# Editing a nanobody against an HPF/RaiA family protein

The target was an HPF/RaiA family ribosome-associated protein from Alphaproteobacteria. Nothing was measured in the lab: every structure and every effect came from computational prediction.

Target sequence: MFIQIHADNQIPSDNDRDTRLEEQIRQRLARFEGRITDVEVHVSDINGPRGGNADLRCSMEARINGIPPVAAIDEGNNIDRAVIGAAKKVVRAIDHQLGKLGDRKGH

Starting nanobody: QVQLVETGGGLVQAGGSLRLSCAASGRTDSIHFMAWFRQAPGTEREFVALILLLGATHYADSVKGRFVISRDNDKNMAYLQMNSLKSEDTAIYYCGASDMEAVTPEYNVEDIKYWGQGTQVTVSS

Predicted structure:
Amino acid sequence: MFIQIHADNQIPSDNDRDTRLEEQIRQRLARFEGRITDVEVHVSDINGPRGGNADLRCSMEARINGIPPVAAIDEGNNIDRAVIGAAKKVVRAIDHQLGKLGDRKGH
Amino acid sequence: QVQLVETGGGLVQAGGSLRLSCAASGRTDSIHFMAWFRQAPGTEREFVALILLLGATHYADSVKGRFVISRDNDKNMAYLQMNSLKSEDTAIYYCGASDMEAVTPEYNVEDIKYWGQGTQVTVSS
């Protein structure tokens, strides 16, 4: 699978971080490797008048052979937590969609 | 709460084009995907196209290659460019939005949390 990570301009670029994050995403999605073609990741800084524990948001979209694409969003106080949280939600979304395909095939 | 308003419907000759717009207002930060559905008289509402937050798309087979969905997240808009229109495209077109984190394989009306009122598209020969 091909993984692209983009961060907003306010977030400093860091090639070592991006390599680490890609590795974590690939490990969590490993059992879908033969089905996923592309994973797009966007990280944004959610600073502003909103208080709370989360400063970063990750949006993640995966294109999957034979089913419509999935998306997930998560937030965290650092980029690793936001990205890993979104990846876990993507895993659940793929499992849910594959479960629905199983149900429809039972026709 | 999210409100959706469709515009751009109308009468067009077969082979022609229309562009539908869907404006979202209210708590739009909860929208994860936007979709278009359509309903012809005597039929159930059927899926047309969807677009996810980062731009991934999916189309019904009947419109693939003729229709293009797009969105502008800054303006909370979704668009449906309809080309090479056929008489069987005549329907009321509905904009839908959902706060679901995941997209199901065959978008059911149950996955859509917010609906617009619809806009009529009529294709004449």

Numbering runs sequentially along each chain, not by an antibody scheme. The starting design sat mainly on its CDR2 loop, where the backbone of L53, L54, G55 and A56 hydrogen-bonded to E61 on a target strand. Binder L54 lay against target E40, H42, S59 and E61, while binder L52, A56 and H58 covered the target loop at P68 and P69. In CDR1, H32 rested on target I73. In CDR3, E101 formed a salt bridge with K89 on a target helix, and P105 met target P68 and Q97.

1. T104N, in CDR3, left computed binding about the same. Threonine had grazed target H96 and Q97, and asparagine sat more fully against H96. Exchanging these small polar residues brought no clear benefit, so the starting nanobody remained the working design.

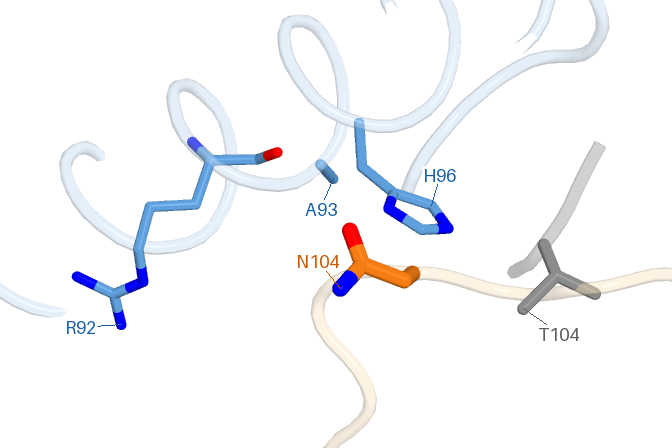
T104N near target R92, A93 and H96, with the old binder laid onto the new pose (old side chain gray, new orange, target residues blue). The close-ups each come from a single predicted structure, whose polar contacts are dashed; the text counts only contacts that most of the models share.

2. L52Y and L54K in CDR2, with E106D in CDR3, were predicted to weaken binding greatly. Both leucines had lain against target E61, whereas binder E106 had no steady partner. The candidate could not be placed reliably. Added bulk and charge may have disturbed the CDR2 fit, but no single edit could be blamed.

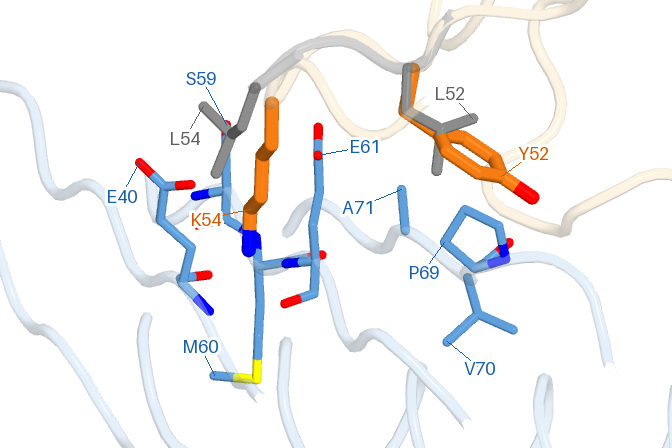
L54K and L52Y laid onto the earlier pose, near target E40, E61 and P69.

3. Computed binding went down with L54F in CDR2 plus P105V and N108I in CDR3. Phenylalanine lacked leucine's contact with target E40, and binder A56 lost its backbone bond to target E61. Binder V105 traded proline's packing for a backbone bond to target Q97, while position 108 stayed unengaged. The rigid ring perhaps shifted CDR2, though its effect was not isolated.

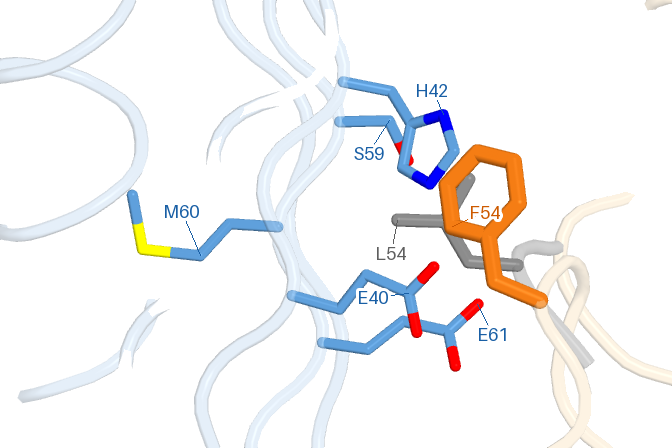
L54F among target E40, H42, S59 and E61.

4. Combining L52Y, L54Y and P105W was computed to be strongly unfavorable. Three residues that had fitted against the target became large aromatics, and no dependable pose emerged. Crowding was a plausible cause, but there were no new contacts to confirm it.

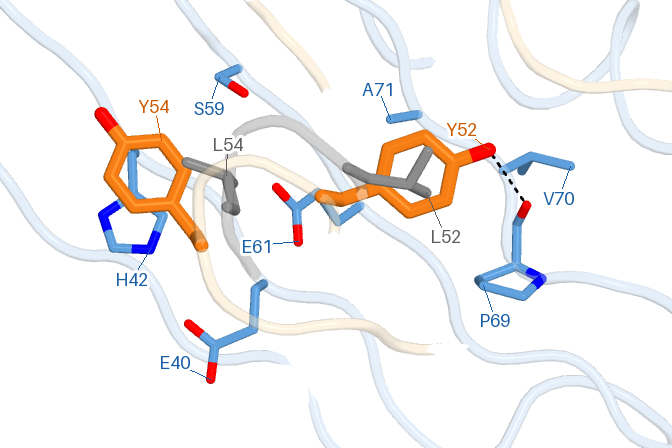
L54Y and L52Y beside target H42, E61 and P69.

5. With G55V and T57V in CDR2 and P105V in CDR3, computed binding went down sharply. Binder G55 had bonded to target E61, T57 had brushed target P69, and P105 had leaned on target P68 and Q97. Glycine allows backbone angles that branched valine resists, so CDR2 may have been strained. With three edits and an uncertain pose, that remained a guess.

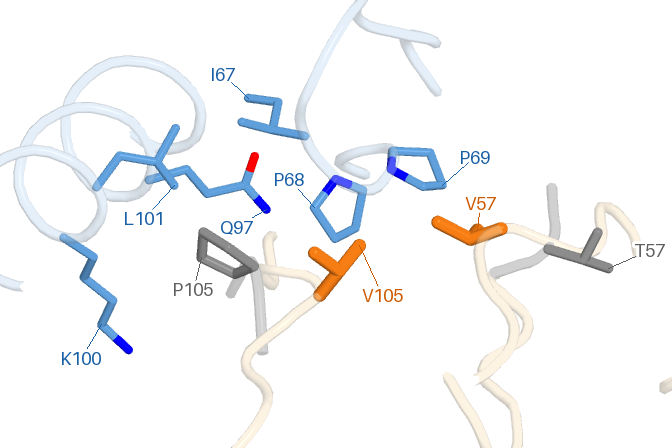
P105V and T57V laid onto the earlier pose, near target P68, P69 and Q97.

6. T57M made no real difference to predicted binding. Like threonine, methionine only skimmed target P69, suggesting that its longer, nonpolar side chain found little to cover. Elsewhere, binder P105 lost its contact with target P68.

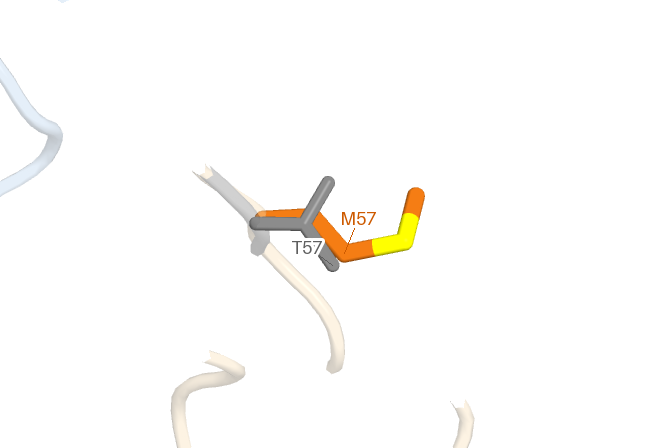
T57M, with no target residue close enough to draw.

7. T57K was likewise computed to be neutral. Lysine kept the same glancing contact with target P69. Since neither a nonpolar nor a charged replacement mattered much, this side chain probably lay at the edge of the interface.

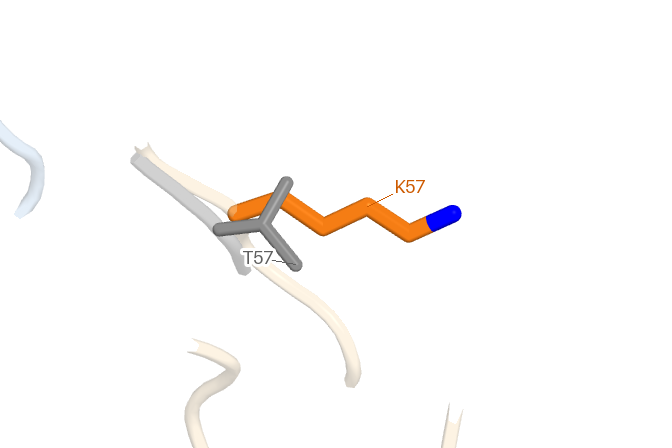
T57K, with no target residue within drawing range.

8. L53G, in CDR2, left predicted binding essentially unchanged. Leucine had engaged target E61 through its backbone, and glycine kept that hydrogen bond, so the side chain appeared dispensable. The working design was still the starting sequence.

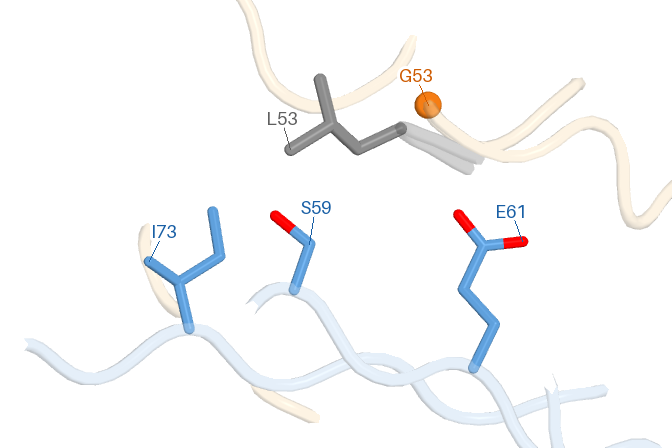
L53G near target S59, E61 and I73.

9. H58W, in CDR2, was predicted to strengthen binding. Histidine had rested on target P68 alone, whereas tryptophan spread across I67, P68 and P69. An isoleucine and two prolines offer a nonpolar surface, and the broad indole ring probably buried more of it. H58W entered the working design.

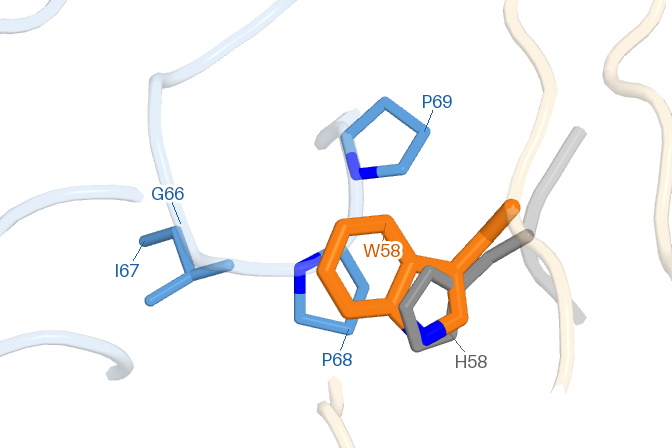
H58W beside target G66, I67, P68 and P69.

10. Three CDR2 edits, L54P, A56G and W58Y, were together computed to be highly unfavorable. Binder L54 and A56 had both bonded to target E61, and binder W58 had covered the nonpolar loop. No trustworthy pose was found. Proline lacks the backbone NH needed to donate a hydrogen bond, glycine adds flexibility, and tyrosine offers a smaller ring, so any of them might have contributed.

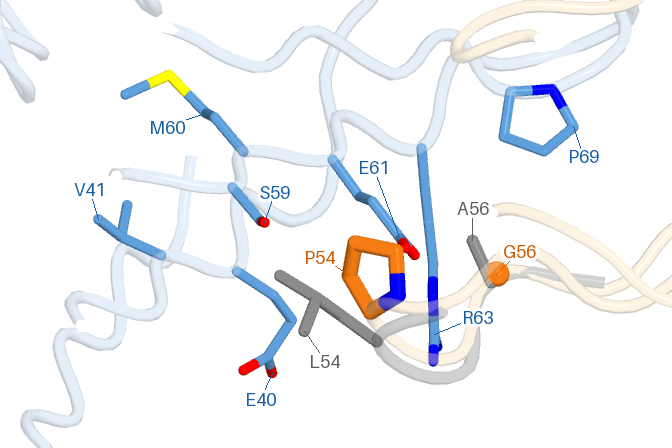
L54P and A56G laid onto the earlier pose, near target E40, E61, R63 and P69.

11. Computed binding held about level with L53W. The backbone bond to target E61 persisted, as it had with glycine, again suggesting that side-chain size mattered little here. Binder E101 and V103 gained backbone bonds to target I73 and A71, respectively, without a clear net benefit, and the edit was not kept.

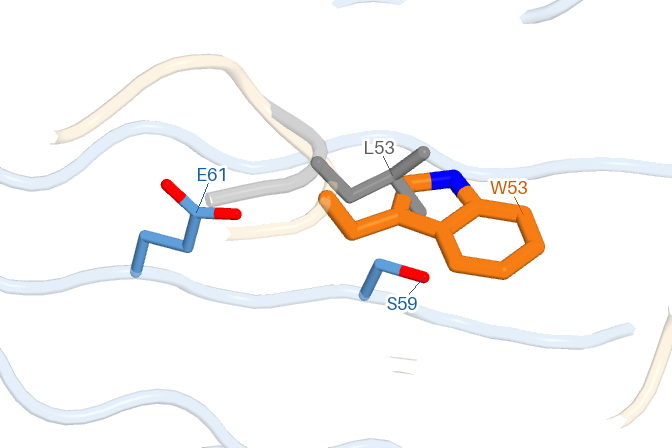
L53W near target S59 and E61.

12. A56P, in CDR2, was predicted to weaken binding severely. Alanine had bonded to target E61 through its backbone and lain against P69. Proline touched target E61, R63 and P69 but lost the bond, consistent with its missing NH. Binder T104 and E106 also gained contacts with target A93 and K100. Extra packing apparently could not offset the lost bond or a stiffened loop.

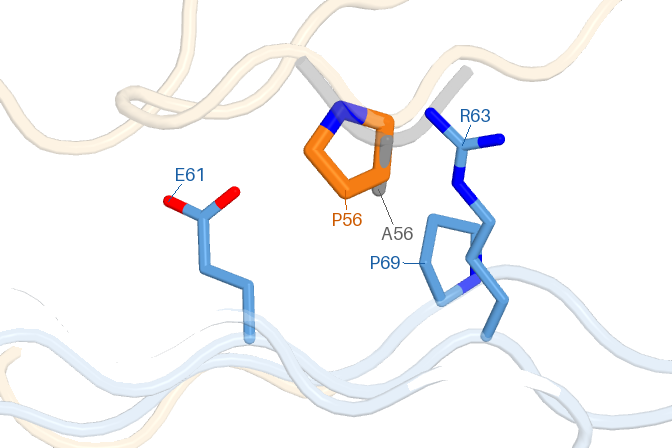
A56P beside target E61, R63 and P69.

13. With A102D, in CDR3, computed binding went up. Alanine had scarcely reached target A71, whereas aspartate lay against target K89 and formed a salt bridge with it. Pairing a carboxylate with that positive helix residue likely explained the gain. The working design now carried H58W and A102D.

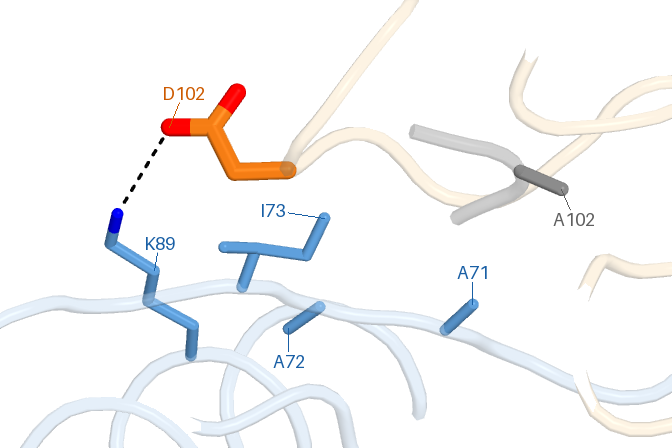
A102D near target A71, I73 and K89, with the old binder laid onto the new pose.

14. D29F in CDR1, with E101D and P105G in CDR3, was computed to be favorable. Position 29 had no steady contact before or after. Binder E101 by now only grazed the target strand from A71 to I73, and D101 just brushed I73. Binder G105 replaced proline's faint contacts with a backbone bond to target Q97. Nearby, binder T104 gave up packing against Q97 for a backbone bond with target A71, E106 bonded to target Q97, and Y107 bonded to the backbone of target P69. Removing proline may have let CDR3 settle, although no edit was tested alone. All three were carried forward.

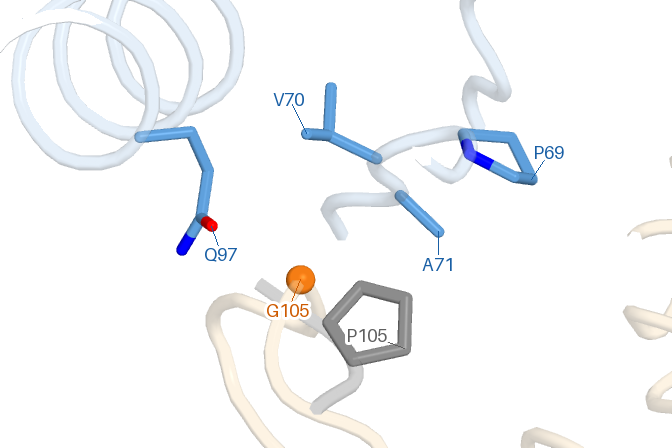
P105G near target P69, V70, A71 and Q97.

15. Y107D, in CDR3, was predicted to weaken binding. Tyrosine had lain on target P68 and bonded to the backbone of P69, while the short aspartate hardly reached P68. The hydrogen bonds from binder T104 and E106 also vanished, despite new packing on target V70 and A93. Tyrosine's ring and reach seemed to help hold CDR3 in place, and it was retained.

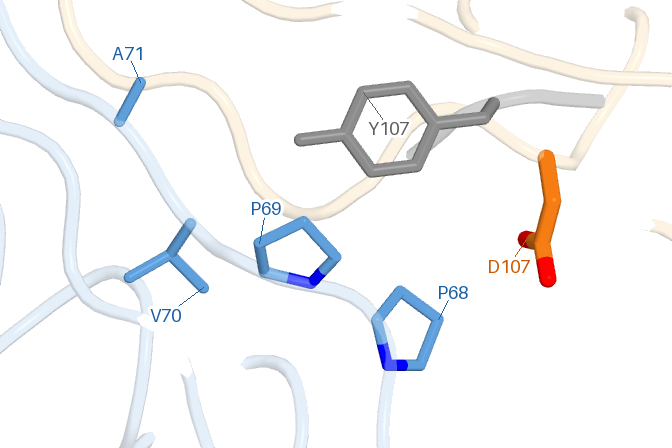
Y107D beside target P68, P69, V70 and A71.

16. L52G, in CDR2, sent computed binding down. Leucine had fitted against target E61 and P69, but glycine kept only a trace of contact with E61. Binder H32 and F33 picked up contacts with those two residues, yet binder T104, E106 and Y107 lost their hydrogen bonds. The leucine's bulk probably supported the seating of both loops, so this loss reached beyond CDR2.

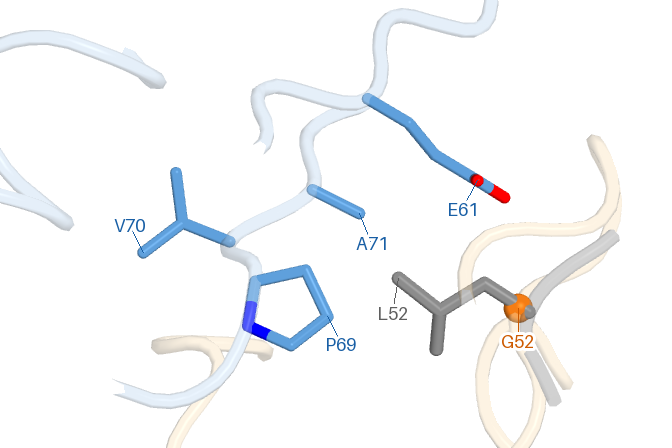
L52G near target E61, P69, V70 and A71.

The best design overall was candidate 14, carrying D29F, H58W, E101D, A102D and P105G. It was predicted to bind far better than the start, with a confidently modelled interface.

Final nanobody: QVQLVETGGGLVQAGGSLRLSCAASGRTFSIHFMAWFRQAPGTEREFVALILLLGATWYADSVKGRFVISRDNDKNMAYLQMNSLKSEDTAIYYCGASDMDDVTGEYNVEDIKYWGQGTQVTVSS

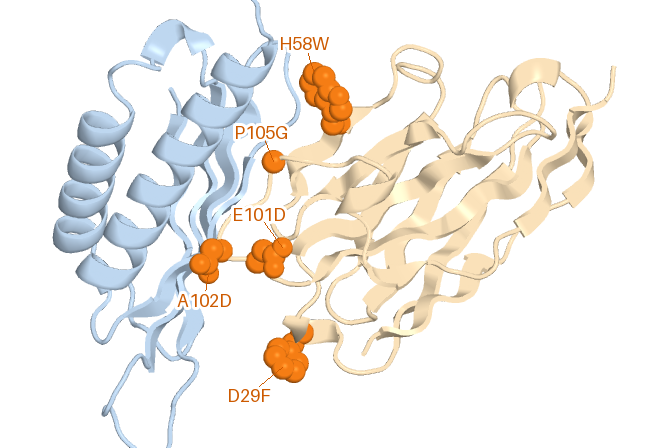
The final complex, with the target pale blue, the binder pale orange and the side chains that differ from the start as orange spheres.

Against this target, the predictions favored a binder whose backbone at positions 53 to 56 hydrogen-bonded to target E61, supported by leucines at 52 and 54 and small residues at 55 and 56. They favored a broad aromatic at binder 58 over target G66 to P69, and an acid at binder 102 facing target K89. The preferred CDR3 also paired its backbone with target A71 and I73, placed G105 and E106 at target Q97, bridged E106 to target K100, and laid Y107 on target P68. Binder positions 53, 57 and 104 tolerated the single edits tried. The predictions disfavored proline at 56, glycine at 52 and aspartate at 107, along with every combination that replaced binder L54 or G55, although neither was edited alone.